# Side-chain choices in a minibinder against an AbiEii/AbiGii toxin

The target is a nucleotidyl transferase of the AbiEii/AbiGii toxin family, from Alphaproteobacteria.

Target sequence: MSSTTCCPTATPFASASALCSSCPTASTRLSHRSQTASVTDLVANTFGFAEMQVVSFEDLFGGKLHAAVDRQHPRDLFDVKLLYENEGLTDALFRTFLIYVASSGRPPHELIKPSFSELDEAFVKEFEGMTVAPVSLGELKDARVRLTDDLLTRLDDSAMRFLLSLHETEPDFETIGMPQAANLPAVRWKLLNLTKLKEQNPEKHTQQRHEIENILS

Starting binder sequence: MSLREQFLAALAEHDIDPNAILFQPNPVFIFDSRDETGEPAPVAAFTDEDGDLWAVYVENGRVRIEELPQ

Co-folded model of the target and the binder:
Amino acid sequence: MSSTTCCPTATPFASASALCSSCPTASTRLSHRSQTASVTDLVANTFGFAEMQVVSFEDLFGGKLHAAVDRQHPRDLFDVKLLYENEGLTDALFRTFLIYVASSGRPPHELIKPSFSELDEAFVKEFEGMTVAPVSLGELKDARVRLTDDLLTRLDDSAMRFLLSLHETEPDFETIGMPQAANLPAVRWKLLNLTKLKEQNPEKHTQQRHEIENILS
Amino acid sequence: MSLREQFLAALAEHDIDPNAILFQPNPVFIFDSRDETGEPAPVAAFTDEDGDLWAVYVENGRVRIEELPQ
């Protein structure tokens, strides 16, 4: 009789954060040529654009934060719980989250001050029992509250000016220290979408500006 | 046919080199969502090698790409 069963402990996402300290940047000088930056990268996994490159923590988690405030699925909130067990919401991650806001089909006030959706059914049907260690619904609800409180706390004058400049289709990425984000394709789509909104439904465009101005009221 | 295969086929139909695009997914792949104008929201955007902007949609399990105005 032998018990040789090895408990699998790693999840794909957990191992990404475990690699950071021993991941050598063997700096083969790239002759300034961007790495065929239009080639597939890890964020295109759904469409099979897989070139294994190390993505920054902020790029990975910025998208997860957007999912957590928009879709609000227990899996998204579990990732938020793990975030707060580790590095928490940093200034760099918050700035990256703002780029995801600027790439979103949702207006910013719905992402930063979301209406909380009901989690009970999705928790039971689609999440409970799927983690190695048990996670309660209450813990996921606490993570959601902590995230939204933290986002509101970090929404200072510079971040507000950015959000309003975005809504007026002239985003000032300098106010959040991200000047290169204007070239991102989904940011460019967002600007076209806001221009279309302003032309087709100026009352809704104006109302959304007020909602953004009032996030902190 | 997988979403990847459908996307590659759509790129080929438009003579777009898949190794020459700058691809940015939306932060969340939320199929069937609506944008601020009430129209279907894209799941990603990309620029081709000429710098032209495209949106990617998934509707009823089918991939469609659409060139956007500059």
């Amino acid at each position: 009789m032998s018990s040789t069963t090895c408990c699998p402990t790693a999840t794909p996402f957990a191992s990404a954060s475990a690699l950071c300290s021993s991941c050598p940047t063997a700096s083969t000088r790239l002759s300034h040529r961007s790495q065929t930056a239009s080639v597939t990268d890890l964020v295109a996994n759904t469409f099979g654009f897989a070139e294994m490159q190390v993505v920054s923590f902020e790029d990975l988690f910025g998208g997860k934060l957007h999912a957590a405030v928009d879709r609000q699925h227990p899996r998204d909130l579990f990732d938020v719980k793990l975030l707060y067990e580790n590095e928490g919401l940093t200034d760099a991650l918050f700035r990256t989250f703002l780029i995801y806001v600027a790439s979103s089909g949702r207006p910013p006030h719905e992402l930063i001050k979301p209406s909380f959706s009901e989690l009970d059914e999705a928790f039971v049907k689609e999440f409970e029992g799927m983690t190695v260690a048990p996670v309660s619904l209450g813990e996921l609800k606490d993570a959601r509250v902590r995230l939204t409180d933290d986002l509101l706390t970090r929404l200072d004058d510079s971040a507000m000016r950015f959000l309003l400049s975005l809504h007026e289709t002239e985003p000032d990425f300098e106010t959040i220290g991200m000047p290169q984000a204007a070239n991102l394709p989904a940011v460019r789509w967002k600007l076209l979408n806001l221009t279309k909104l302003k032309e087709q439904n100026p009352e809704k465009h104006t109302q959304q500006r007020h909602e953004i101005e009032n996030i902190l009221s | 046919m997988s979403l990847r295969e459908q996307f590659l086929a759509a790129l080929a139909e438009h003579d777009i080199d898949p190794n020459a695009i700058l691809f940015q997914p939306n932060p969340v792949f939320i199929f069937d969502s609506r944008d601020e104008t009430g129209e279907p929201a894209p799941v990603a955007a990309f620029t081709d090698e000429d710098g032209d902007l495209w949106a990617v949609y998934v509707e009823n399990g089918r991939v469609r790409i659409e060139e956007l105005p500059q």

Every structure and binding outcome described here is computed rather than measured.

## 1. L68F

Carrying L68F, the design is predicted to bind more weakly than the starting sequence, our first template. Binder L68 lies in a loop near the chain's end, against the target's W189 and L192. With phenylalanine, the binder cannot be placed reliably, so we can only infer that the larger, flat ring fits this hydrophobic patch less well. We keep leucine.

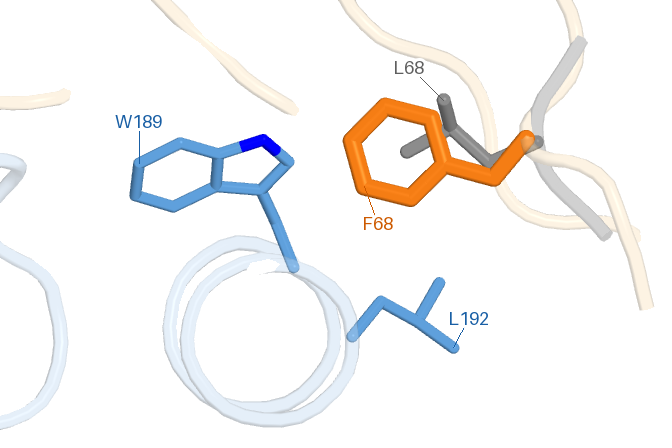
L68F laid onto the template's pose, with the old side chain gray, the new one orange, and target W189 and L192 blue. Each close-up shows one of several predicted models, with close polar atoms joined by dashes; the text follows the consensus of the predictions, so the two can differ.

## 2. N26I

As for N26I, the binder ends up with better predicted binding. The loop asparagine only grazes the target's S103 and A186, whereas isoleucine rests against A186 and W189. A branched hydrocarbon plausibly suits these nonpolar neighbours better than an amide does. The binder also moves, bringing its E36 against target P107 and separating its A45 from target A186. This design becomes the template.

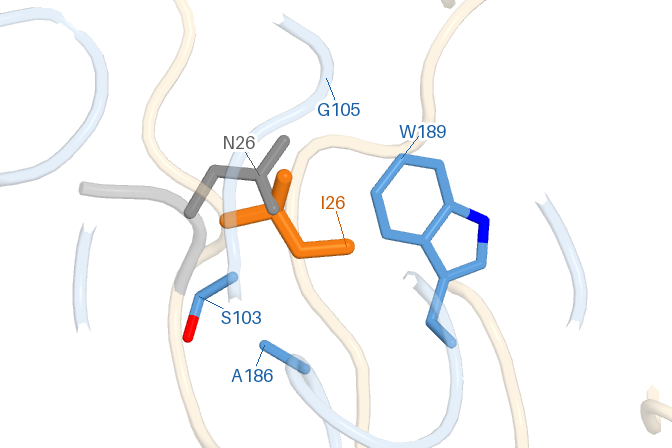
N26I with target S103, G105, A186 and W189.

## 3. Q70R

Q70R, at the binder's C-terminus, has a roughly neutral influence on predicted binding. Glutamine brushes the target's R188, while arginine, which shares that residue's positive charge, finds no lasting partner. Binder F23 also loses touch with target V43. Neither contact appears to matter much, and the template retains Q70.

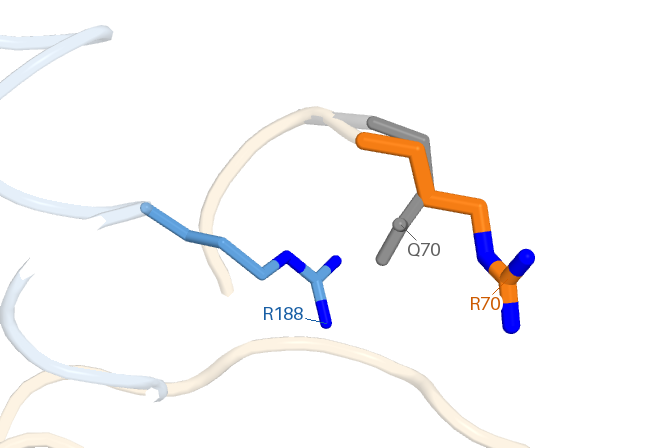
Q70R with target R188.

## 4. L53W

With L53W, the design is predicted to be a far weaker binder than the template. Binder L53, on the third strand, sits against the target's P185 and R188. The tryptophan design yields no trustworthy arrangement of the complex, so its contacts are unknown. The indole may simply be too large for this space. Leucine stays.

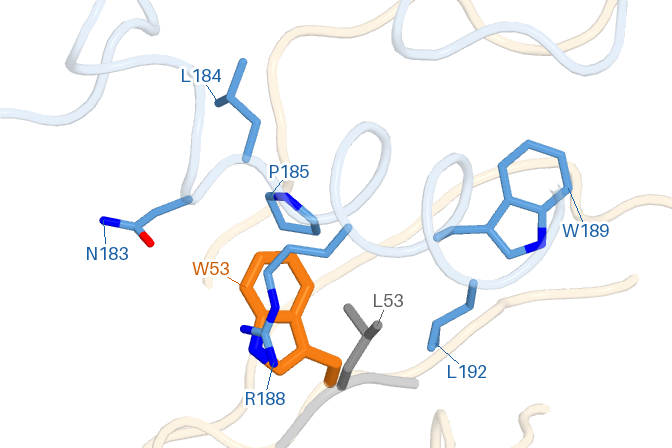
L53W laid onto the template's pose, with target residues including P185, R188 and W189.

## 5. I30F

After I30F, the binder is expected to bind much worse. This loop isoleucine has no consistent target partner, yet replacing it leaves the binder's position uncertain. The contacts do not explain the loss, although an aromatic ring might disturb the binder's own packing. The mutation is dropped.

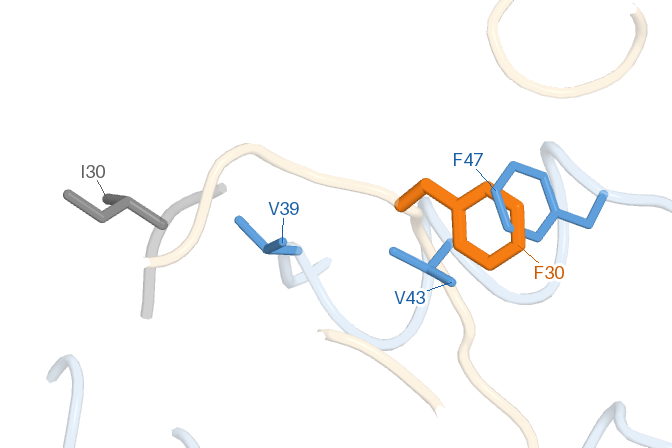
I30F overlaid on the template's pose, with target V39, V43 and F47.

## 6. D35Y

D35Y, within a binder loop, is predicted to strongly disfavor binding. Aspartate lies against the target's W189 and N193, and with tyrosine no dependable binding mode emerges. The mutation both removes a negative charge and adds bulk, and either could be responsible. D35 remains.

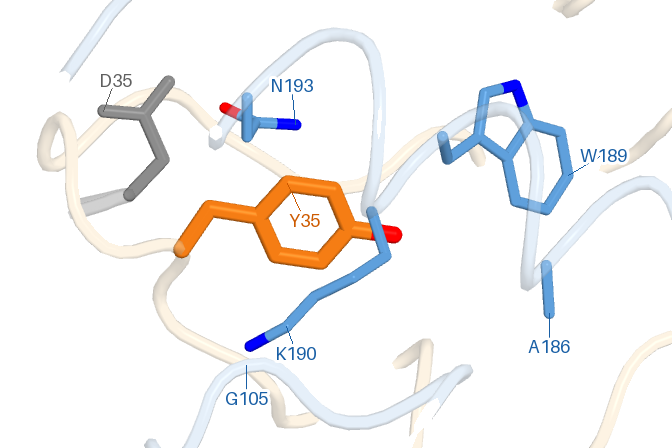
D35Y with target residues including W189, K190 and N193.

## 7. F29N

Carrying F29N, the design is expected to be a stronger binder than the template. Both residues at this loop position touch the target's R71, so the contacts differ elsewhere. As the binder repositions, its D32 forms a salt bridge with target R106, and the backbones of its D32 and R34 hydrogen-bond to the same arginine. A smaller, polar side chain may let the loop settle more comfortably against this charged surface. F29N is carried forward.

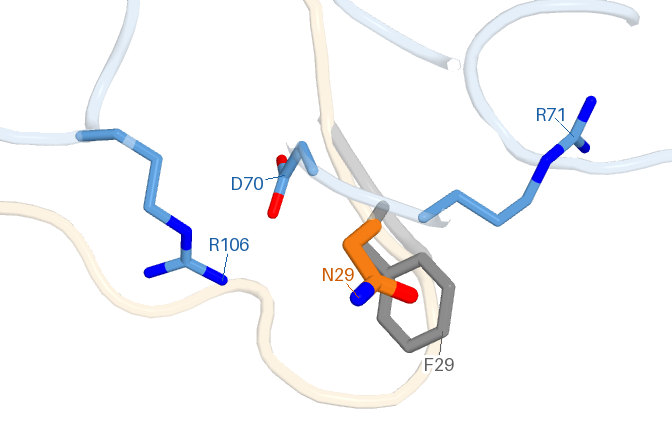
F29N with target D70, R71 and R106.

## 8. V28G

As for V28G, the binder ends up binding better in the prediction. The loop valine leans on the target's V39, while glycine only skims V39, H66 and D70. The binder resettles with its P27 against target S104, and the bonds just gained to target R106 disappear, so improvement does not require them. Glycine allows backbone angles that valine resists, which may help the loop fit. V28G joins the template.

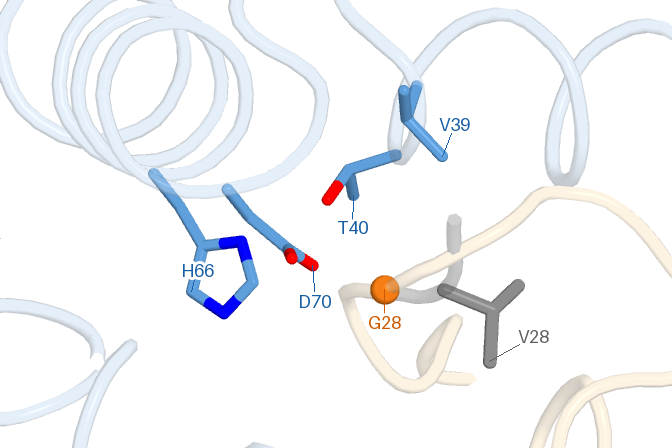
V28G with target V39, T40, H66 and D70.

## 9. I26Q

I26Q, in the same loop, disfavors modelled binding. Glutamine reaches the target's A186 and W189 just as isoleucine does, although binder V43 parts from the target's own V43. Both amides tried here, asparagine and glutamine, fare worse than isoleucine. This suggests that reaching the patch is not enough and that the side chain should also be nonpolar. We keep I26.

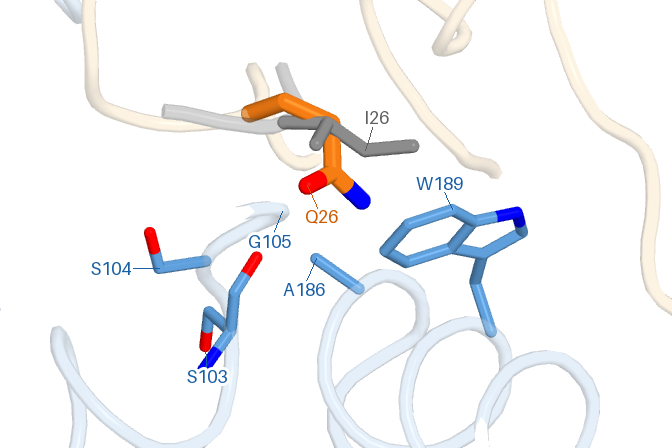
I26Q with target residues including A186 and W189.

## 10. A45L

With A45L, the design is predicted to bind far more weakly than the template. Alanine on the binder's second strand touches the target's P185, and leucine extends to A186 and W189 as well. Binder E36 gains a salt bridge to target K204 and a hydrogen bond to Q208. However, binder I26 loses target A186, and binder V43 loses target F47. Leucine may crowd the patch that I26 already serves, so added contacts need not mean a better fit. Alanine stays.

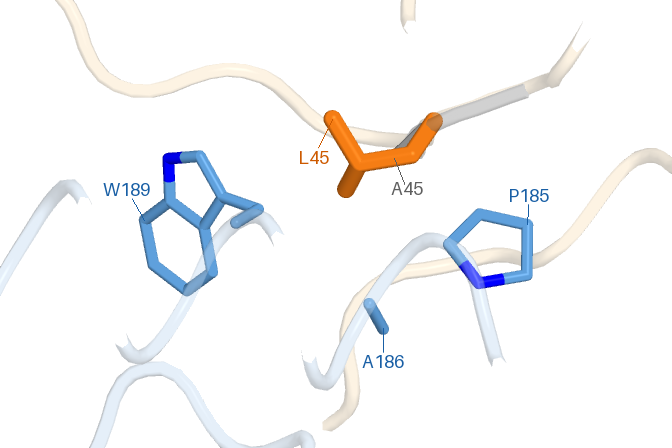
A45L with target P185, A186 and W189.

## 11. L53E

After L53E, predicted binding ends up much worse. Glutamate on the third strand keeps leucine's contact with target R188 and forms a salt bridge to it, but gives up P185. The binder moves, bringing its A45 to target A186 and its L68 to W189. Meanwhile its L3 leaves target T46, and its F7 and I21 leave target F49. The charge pair apparently cannot repay the lost packing. Together with L53W, this argues for a medium-sized hydrophobic residue, and L53 is retained.

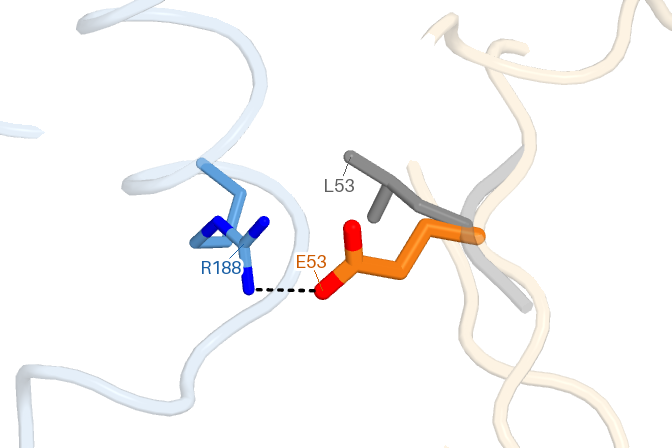
L53E with target R188, the old binder laid onto the new pose.

## 12. F23H

F23H, within the binder's first strand, is expected to disfavor binding. Phenylalanine nestles against the target's F47 and F49, whereas histidine meets L42 instead. In the altered orientation, binder F7 and I21 also lose target F49, and binder L3 loses T46. The smaller, more polar ring seems less able to hold this hydrophobic cluster together. The template keeps F23.

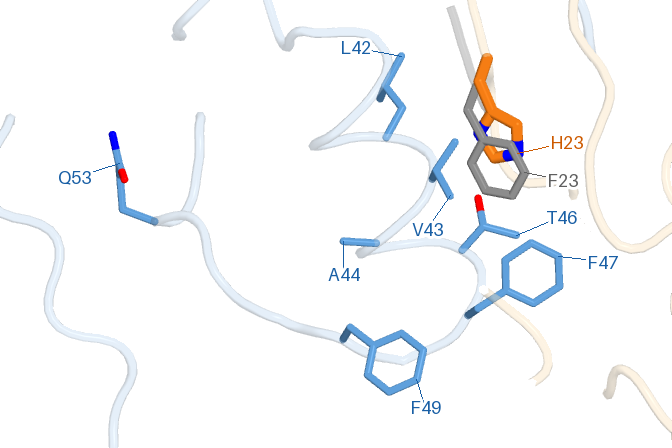
F23H with target residues including L42, T46, F47 and F49.

## 13. P42I

Carrying P42I, the design is modelled as a much weaker binder. Both residues contact the target's W189 from a binder loop. The losses lie nearby: the backbone hydrogen bond from binder E36 to target K204, the contact of binder T37 with target L197, and the contact between the two chains' V43 residues. Proline's ring restricts the backbone and may hold the loop in a useful shape. We keep it.

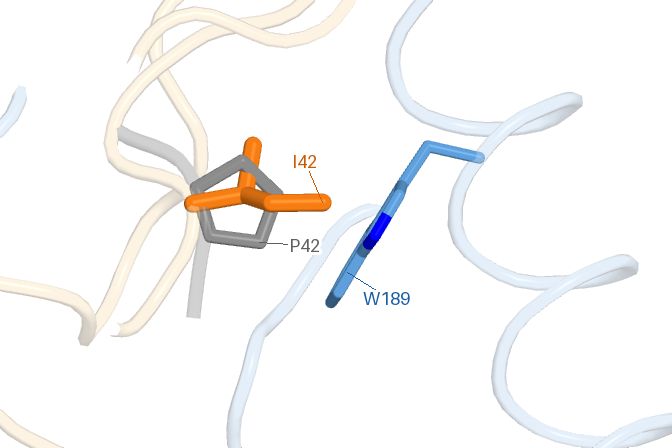
P42I with target W189.

## 14. F46Y

As for F46Y, the binder ends up with far worse computed binding. On the second strand, either ring makes only glancing contact with the target's P185, so the contacts offer no explanation. The added hydroxyl might be poorly accommodated within the binder itself. F46 remains.

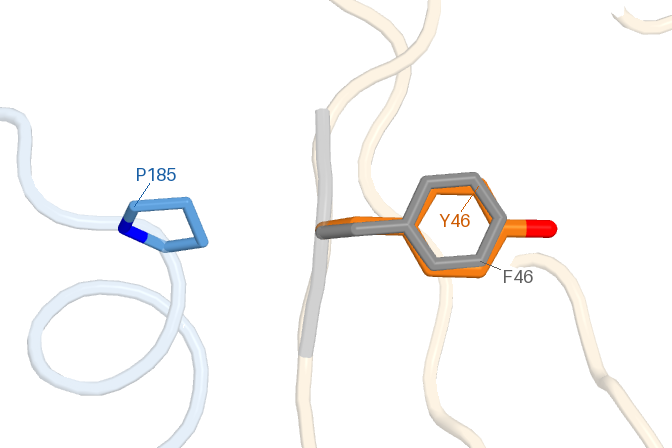
F46Y with target P185.

## 15. D35P

D35P, in a loop of the binding region, strongly disfavors predicted binding. Aspartate rests on the target's W189 and N193, while proline only brushes these and G105. The binder shifts so that its E39 forms a salt bridge with target K196 and its A41 meets W189, without making up the loss. Since tyrosine also fares badly, aspartate's charge or compact polar shape may be what matters. The template is unchanged.

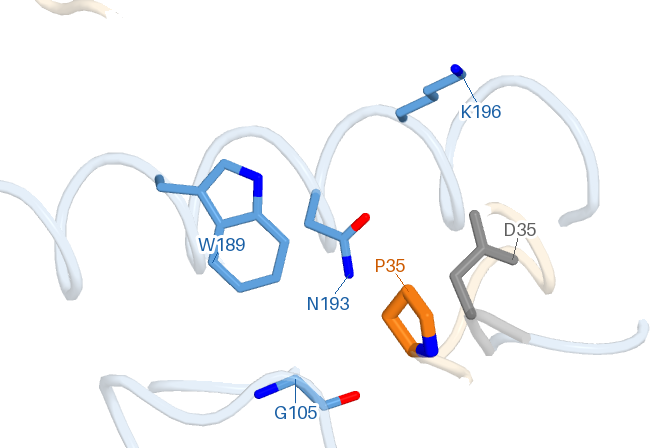
D35P with target G105, W189, N193 and K196.

## 16. F31P

With F31P, the design is predicted to bind more strongly than the template. Neither residue at this loop position keeps contact with the target, so the effect appears indirect. As the binder adjusts, its E36 trades a backbone hydrogen bond to target K204 for a hydrogen bond to Q208. Binder T37 meets target Q200, and binder E39 forms a salt bridge with target K196. Proline may shape the following stretch of loop to suit this helical surface. F31P is adopted.

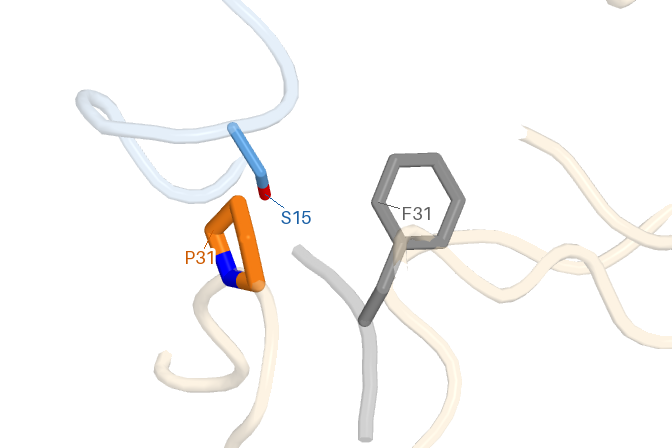
F31P with target S15.

## 17. N19D

After N19D, the binder is expected to bind about as well as before. Neither the amide nor the acid at this loop position engages the target consistently. The binder moves and its P27 loses target S104, at no evident cost. The template keeps N19.

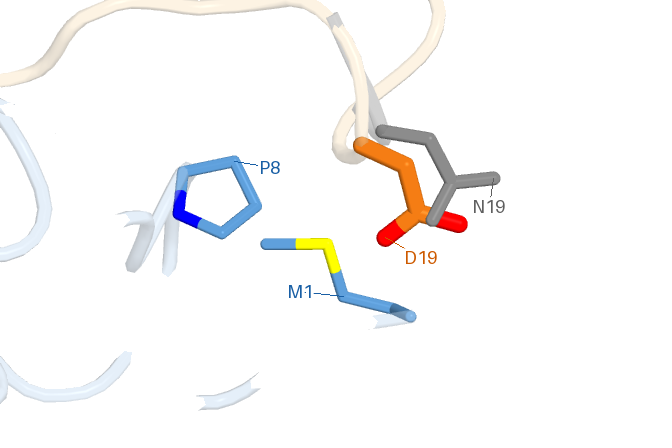
N19D with target M1 and P8, the old binder laid onto the new pose.

## The resulting design

The best design of the series combines N26I, V28G, F29N and F31P. It is predicted to bind far better than the starting sequence, and its interface is modelled with confidence.

Final binder sequence: MSLREQFLAALAEHDIDPNAILFQPIPGNIPDSRDETGEPAPVAAFTDEDGDLWAVYVENGRVRIEELPQ

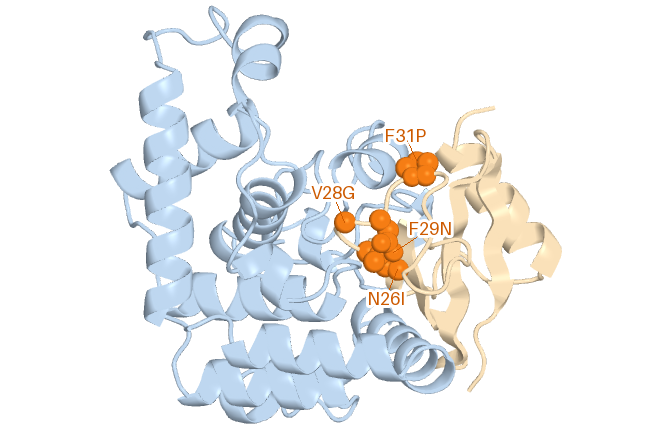
The whole final complex, with the target pale blue, the binder pale orange, and side chains that differ from the start as orange spheres.

## What this target wants from a binder

The predictions favor closely fitted nonpolar side chains along the target's helical patch of P185, A186, W189 and L192. These are isoleucine at binder position 26, proline at 42, a small alanine at 45, and leucines at 53 and 68, with binder L22 and T47 also covering target P185. At a second hydrophobic patch, target F47 and F49, they favor phenylalanine at binder position 23, with binder R4 and F7 alongside on F47.

Polar contacts complete the modelled interface. Binder Q24 hydrogen-bonds to target S103 and the A186 backbone, and the backbone of binder P27 bonds to target S104 and G105. The binder's acidic D35 and E39 pair with target K196, while its E36 bonds to Q208. Of these positions, only 35 is tested by mutation, and aspartate is preferred. In the intervening loop, the predictions favor G28, N29 and P31, probably for their effect on its shape.

They disfavor extra bulk at binder positions 30, 45, 53 and 68, more polar replacements at 23, 26, 46 and 53, and the substitutions tried for D35 and P42. They also argue against trading fitted hydrophobic packing for a new salt bridge, since predicted binding falls sharply in the designs that do so.